A binder for this site has to solve two chemical problems at once: covering exposed hydrophobic side chains, and accommodating the positively charged arginines and lysine beside them. The target is TsaB from Paracoccaceae, the dimerization subunit of the tRNA threonylcarbamoyltransferase complex.

Target sequence: MLPKPIILAFDTAAAHCAAVVVEGDKTLSARVELMAKGQAERLFPLIEEVLTETNMTWDKLSAIAVGTGPGNFTGIRISVSAARGLSLSLNTPAIGVSRPDAMAFGTKGRCTTIIDARQNRIYVQDFIDGNAISKVRVVSISEFESSHKVYCDNEVAFPAKRITTQTSLENAAQIAGERFMTKQPKPAPLYVRAPDATPPSDPSSPLLL

Starting minibinder, 65 residues: MKTKEELAEEYLEWAKKHPNDPKKYLKFMEFIVDFFEVLDDDDEILEKDLDEVDEIFNIAFDLPQ

The two are predicted to dock like this:
């Protein structure tokens, strides 16, 4: 008999501080707190509250899932660094999950995820059966069209099905549950890079890959 | 404004003096915010900067109790 994995997932990549605890495919506790700032001070207390509500302790965690963006850079840095630190102190795997991957998880057929990138721009990624078939790219929302299903975050002004923060984190936990027993890269922020990325910080030097 | 090296030294000195303080994680999160604000931005955080933060955390939490 195999024990069901217990996964903590959290994210601060948007104007929120959010955490869920799942056991197998069941969500035991979830919190999404909206806030413009203060995520660094709120994150660990929030996680402790979520664990206490479920009578879970840190040593029961099989893995940690953390959102890697794209989104608010400061918020991504907060949550990614927290997940890496927890992994070190608990000797527990930490799994980075992008917002597009979390939004597309469990979908069937072709779909496209879009996320607000500010200034009438969106982060776009294409999927088939929940698996990415393109890199994340930035486009103008006014130029965006799709003949396939579109899923969006709650910040995009676009008429498509919205994926909530709680659902995204539940999905990130499921992804981590599929991966944590294999070797995985440390969580790191998702950057959108050339040819569809921000130009390099030294504009006199071409981007070399 | 302090450098990322000065911020790390201050955090490690605090952690050395307070090995069992229940606020050690909160203080680490405050350090992380300050550390990345010195680097300032954008999509320029390199894997080496994340590795530096990991090393600082490992030192802080492996100190003698």
């Amino acid at each position: 008999m195999l024990p069901k994995p217990i996964i903590l997932a959290f994210d601060t990549a948007a104007a929120h501080c959010a955490a869920v605890v799942v056991e197998g495919d069941k969500t035991l506790s979830a919190r999404v707190e909206l806030m413009a700032k203060g995520q660094a001070e709120r994150l660990f207390p929030l996680i402790e509250e979520v664990l206490t509500e479920t009578n879970m302790t840190w040593d029961k965690l099989s893995a940690i899932a953390v959102g890697t963006g794209p989104g608010n850079f400061t918020g991504i840095r907060i949550s990614v660094s927290a997940a890496r630190g927890l992994s070190l102190s608990l000797n527990t795997p930490a799994i980075g999950v992008s917002r597009p991957d979390a939004m597309a998880f469990g979908t069937k057929g072709r779909c496209t995820t879009i996320i607000d990138a500010r200034q009438n721009r969106i982060y776009v990624q294409d999927f088939i059966d929940g698996n990415a078939i393109s890199k994340v790219r930035v486009v103008s929302i006014s130029e965006f069209e799709s003949s396939h299903k579109v899923y969006c975050d709650n910040e995009v002004a676009f008429p498509a099905k919205r994926i909530t923060t709680q659902t995204s984190l539940e999905n990130a936990a499921q992804i981590a549950g599929e991966r944590f027993m294999t070797k995985q890269p440390k969580p790191a922020p998702l950057y959108v890079r050339a040819p569809d990325a921000t130009p390099p910080s030294d504009p006199s030097s071409p981007l070399l890959l | 404004m302090k450098t990322k090296e000065e911020l790390a030294e201050e955090y490690l000195e605090w952690a050395k003096k307070h090995p069992n303080d229940p606020k050690k994680y909160l203080k680490f999160m405050e350090f992380i915010v300050d550390f990345f604000e010195v680097l300032d931005d954008d999509d320029e955080i390199l894997e080496k900067d994340l590795d530096e933060v990991d090393e600082i955390f490992n030192i802080a939490f492996d100190l003698p109790q």

Binder helix 2 lies against target F44, I78 and S81, the following loop meets target R77 and Y191, and helix 3 faces target R84, L88 and K186. Residues belong to the binder unless marked as the target's, and each mutant is compared with the parent sequence, the best design so far. All structures, and all gains or losses in binding, are computed predictions that no measurement has checked.

## Mutant 1: E44M and L50I

Loop residue E44 grazes target Y191, while L50 in helix 3 rests on target R84 and A188. What do E44M and L50I do together?

They are predicted to be very harmful. No reliable bound arrangement emerges, so there are no contacts to interpret, and this pair alone cannot show which change is responsible.

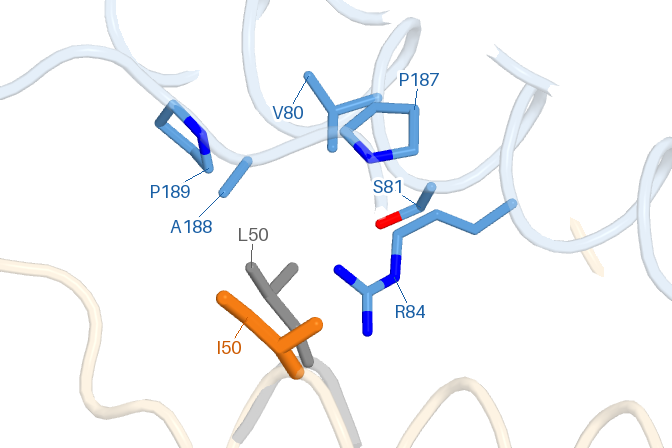
L50I overlaid on the parent's pose near target R84 and A188, with the old side chain gray, the new one orange and target residues blue. Only one of the repeated predictions is pictured each time, with dashes for its possible hydrogen bonds; some don't hold up in repeat predictions, and the text doesn't count them.

## Mutant 2: D54L

D54 in helix 3 lies against target R84 and L88 and forms salt bridges with target R84 and K186. How does D54L fare?

It is expected to hurt badly, and the binder can no longer be placed with confidence. Charge and shape change together, but one possibility is that leucine's bulky, nonpolar tip fits poorly here.

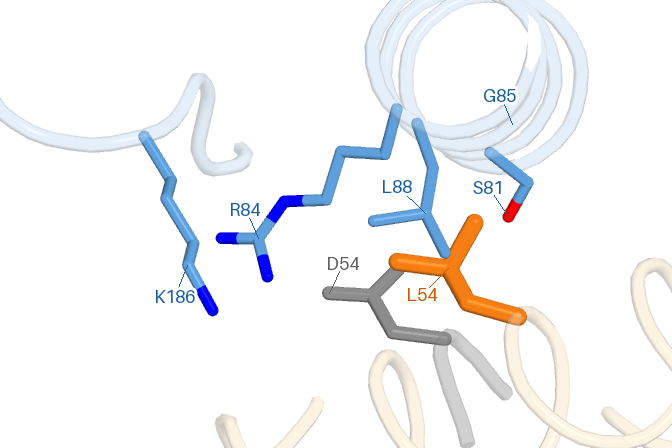
D54L beside target R84, L88 and K186.

## Mutant 3: D40K and L50A

D40 in the loop brushes target R77, and L50 sits on target R84 and A188. What follows from D40K with L50A?

The pair is predicted to be deleterious. The binder shifts, A50 meets target F73, and K40 has no lasting partner. I45 leaves target R77, D51 loses its salt bridge to target K186, and D54 leaves target L88. Alanine may be too small to hold helix 3 in place, though the charge reversal could contribute.

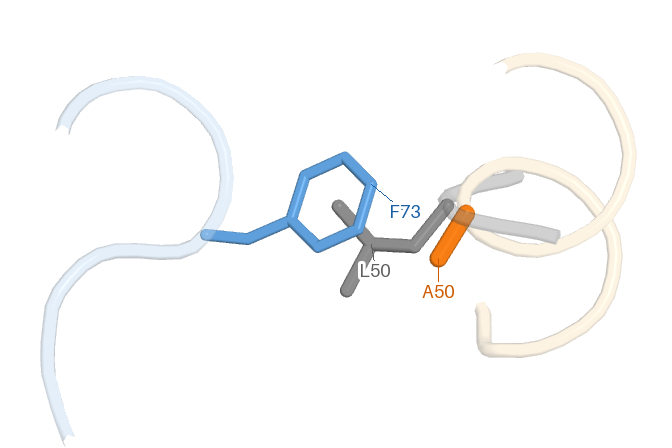
L50A near target F73, with the parent overlaid on the new pose.

## Mutant 4: L50I

What happens when L50I alone alters the side chain lying on target R84 and A188?

The change is predicted to be strongly deleterious, leaving no trustworthy bound model, and is enough to account for mutant 1. Isoleucine matches leucine in size but branches closer to the backbone, so this spot probably selects for shape.

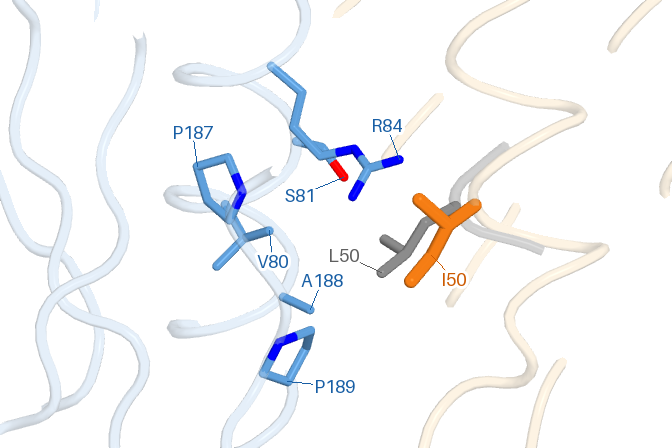
L50I overlaid on the parent's pose among target V80, R84 and A188.

## Mutant 5: I45T and E47L

Loop residue I45 touches target R77, and its backbone hydrogen-bonds to target Y191. E47 in helix 3 forms a salt bridge with target R84. What is the effect of I45T plus E47L?

It is predicted to be neutral, and the parent sequence stays. T45 makes no stable contact and L47 only skims target A188. However, F36 gains a backbone hydrogen bond to target R77, and L46 settles on target R77 and P189, which may offset the losses.

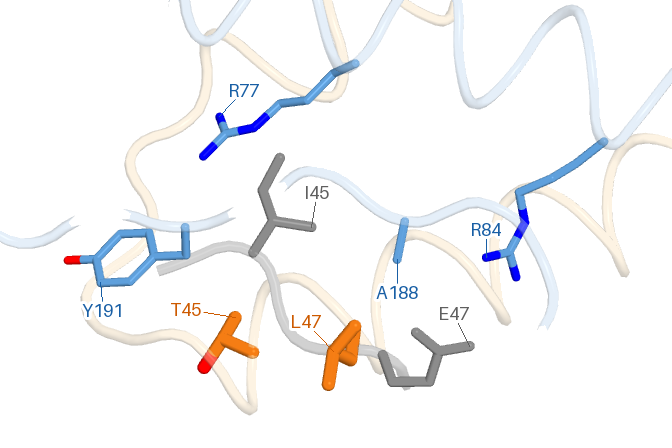
E47L and I45T with target R77, R84, A188 and Y191.

## Mutant 6: F28I and F57E

F28 in helix 2 lightly contacts target S81, while F57 in helix 3 covers target G85, L88 and S89. How do F28I and F57E compare?

This mutant is far inferior by the score and has no dependable placement. Glycine leaves room for a flat ring against the target helix, where glutamate would probably be costly to bury. F28I may share the blame.

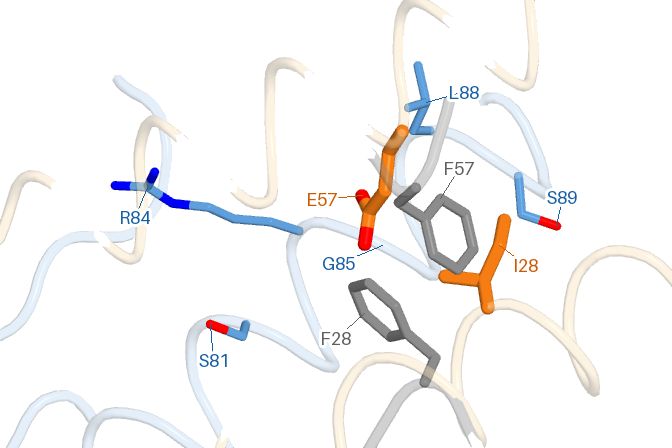
F57E and F28I with target S81, G85, L88 and S89.

## Mutant 7: D41L and I45L

In the loop, D41 makes a backbone hydrogen bond to target R77, and I45 contacts target R77 and Y191. Do D41L and I45L make a difference?

They are predicted to be harmless but bring no gain, so neither is kept. L41 has no consistent contact, while L45 retains the backbone bond to target Y191 and leans on target P189 and Y191. The loop seems to trade contacts of similar worth.

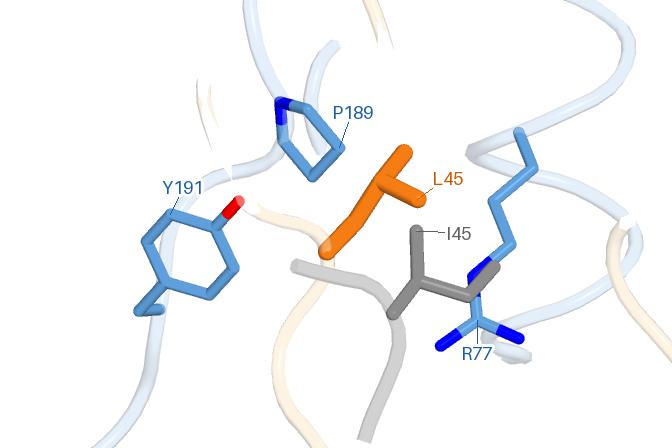
I45L among target R77, P189 and Y191.

## Mutant 8: D43I

Loop residue D43 only just reaches target F73. Does D43I help or hurt?

It is expected to hurt. I43 meets target Y191 and L46 meets target R77 and Y191, but I45 comes off target R77 and E47 loses its salt bridge to target R84. The added hydrophobic group may draw the loop into a less favorable arrangement.

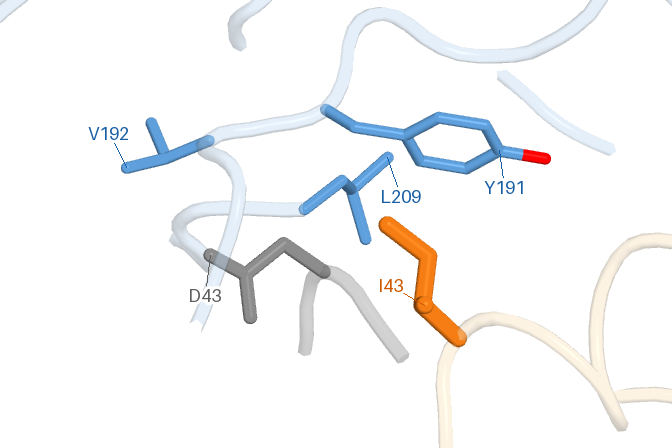
D43I near target Y191, V192 and L209, with the parent overlaid on the new pose.

## Mutant 9: D42S

Neighboring D42 also has a glancing contact with target F73. What does D42S do?

The change is predicted to be neutral and is not adopted. S42 finds no regular partner, suggesting that this position contributes little to the interface.

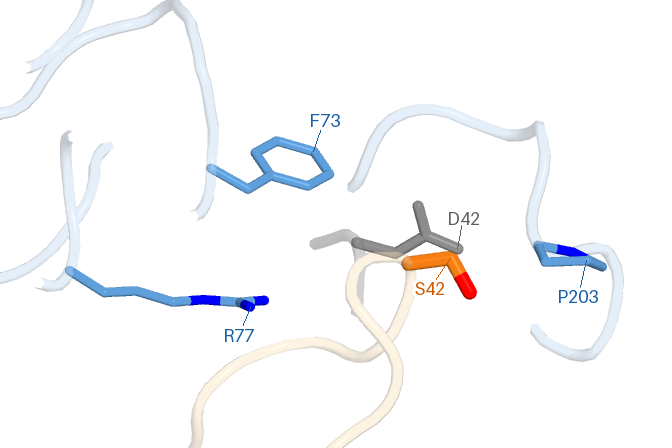
D42S with target F73, R77 and P203.

## Mutant 10: D54E

D54 pairs with the charges of target R84 and K186 and touches target L88. What comes of D54E, which adds one methylene group?

It is predicted to be highly beneficial and enters the parent sequence. E54 keeps the same partners, V53 now reaches target S81, and F57 exchanges target L88 for target F44 and L86. The longer, more flexible side chain may let helix 3 seat better, and glutamate also favors helices more than aspartate does.

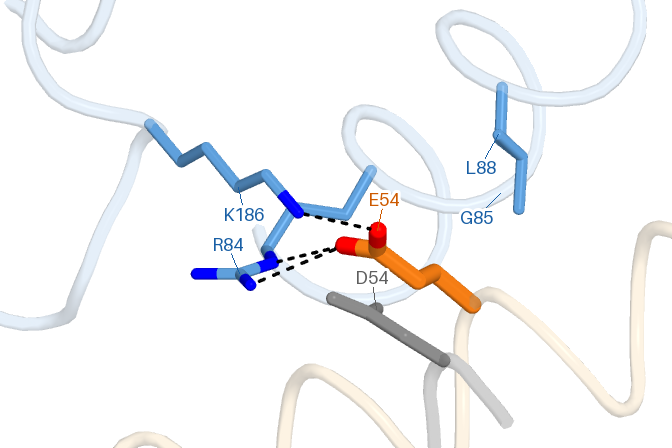
D54E beside target R84, L88 and K186.

## Mutant 11: I45V and L46T

I45 contacts target R77 and Y191, whereas its loop neighbor L46 has no persistent partner. How does the binder respond to I45V with L46T?

The pair is predicted to be helpful, and both changes are carried forward. V45 nestles against target R77, P189 and Y191 with its backbone bond intact, and D43 gains a backbone hydrogen bond to target R77. Smaller side chains may let the loop fit more closely, though neither change can be credited alone.

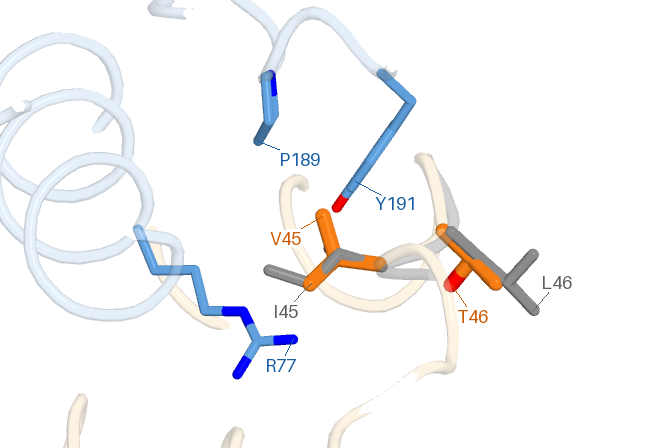
I45V and L46T with target R77, P189 and Y191.

## Mutant 12: Y25L

Y25 in helix 2 lies against target F44. What does Y25L do there?

It is expected to hurt greatly. L25 still touches target F44, so the contacts do not explain the result. A broad aromatic ring may cover this surface better than leucine can.

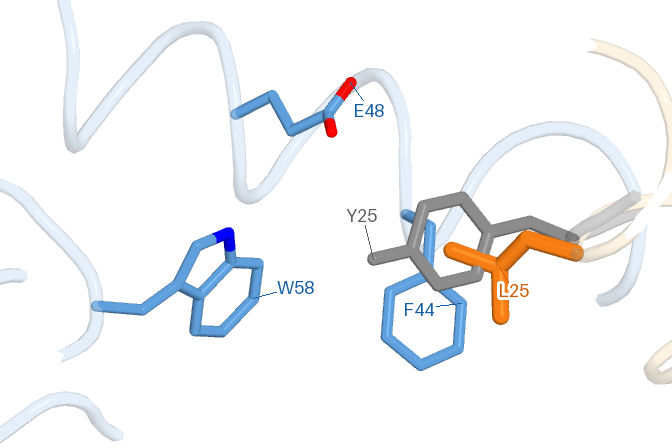
Y25L near target F44, E48 and W58.

## Mutant 13: D43S and E47F

The D43 backbone now bonds to target R77, and E47 forms a salt bridge with target R84. Where do D43S and E47F lead?

Together they are predicted to be severely deleterious. S43 preserves the backbone bond, while F47 gives up the salt bridge and rests on target A188. Mutant 5 tolerates losing that bridge, so the ring's bulk or the loss of aspartate at 43 may matter more.

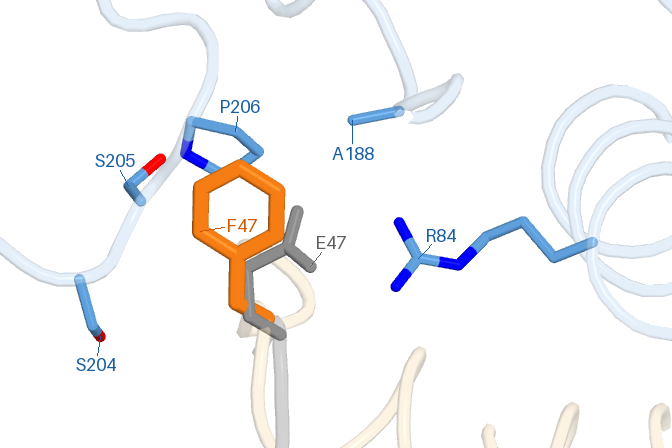
E47F with target R84, A188 and P206.

## Mutant 14: V53I and E54A

In helix 3, V53 touches target S81, while E54 lies on target R84 and L88 and forms salt bridges with target R84 and K186. What results from V53I plus E54A?

The combination is expected to help, and both changes join the parent sequence. I53 stays on target S81, and A54 keeps the packing without the salt bridges. L50 gains target V80, L63 meets target W58, and Q65 hydrogen-bonds to the backbone of target S89. Exposed salt bridges often contribute little, so alanine's helix preference and isoleucine's extra bulk may outweigh them, although their separate effects are unknown.

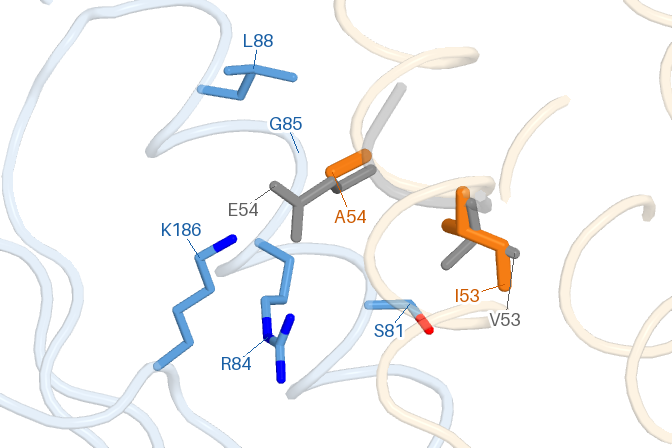
E54A and V53I with target S81, R84, L88 and K186.

## Mutant 15: L39I

Loop residue L39 has no sustained contact with the target. Does L39I matter?

It is predicted to be neutral, so the parent sequence stands. I39 likewise stays clear of the target, and I53 loses its contact with target S81 at no evident cost.

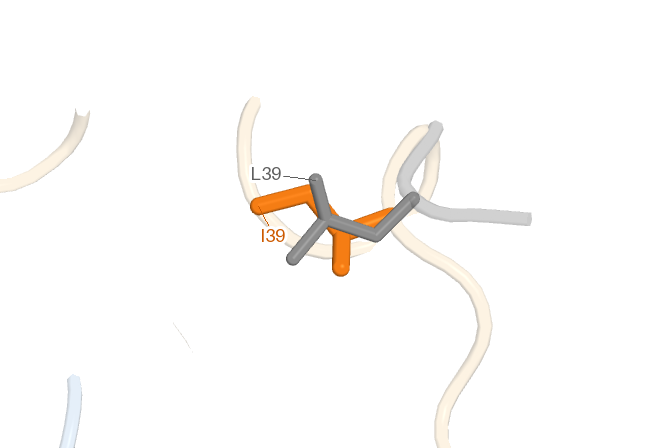
L39I, with no target residue near enough to draw.

## What this target wants

The best design is mutant 14, which carries I45V, L46T, V53I and D54A relative to the start. It is predicted to be far superior to the starting design, with a confidently modelled interface.

Final sequence: MKTKEELAEEYLEWAKKHPNDPKKYLKFMEFIVDFFEVLDDDDEVTEKDLDEIAEIFNIAFDLPQ

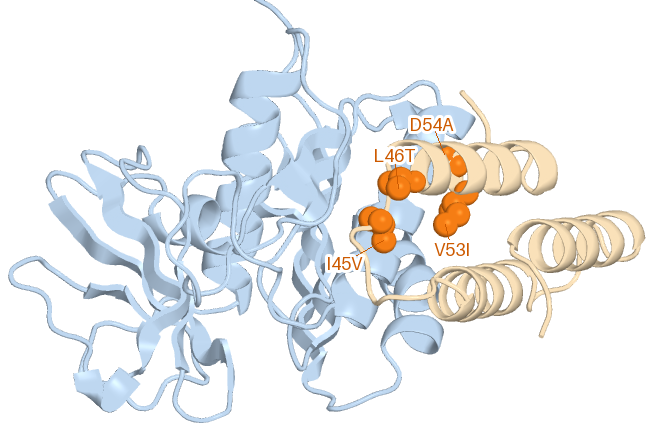
The final complex, with the target pale blue, the binder pale orange and side chains that differ from the start as orange spheres.

The predictions favor a hydrophobic face on helix 2, with tyrosine rather than leucine at 25 against target F44. M29, I32, V33 and F36 extend that face over target I78, S81 and R77, though no mutant tests them.

On helix 3, they favor leucine at 50 against target V80, R84 and A188, and probably an aromatic ring at 57 over target G85. Position 54 does better with glutamate than aspartate, and better still with alanine alongside I53, leaving E47 and D51 to pair with the target's positive charges. In the loop, V45 with T46 is preferred, keeping a backbone bond to target Y191, while the binder's tail covers target W58 and L90.

The changes to avoid, by these predictions, are L50I, D54L, Y25L and D43I, along with the pairs D40K/L50A, F28I/F57E and D43S/E47F. Positions 39 and 42 tolerate modest changes. Overall, the modelled site rewards side chains of suitable shape more than added hydrophobicity or extra salt bridges.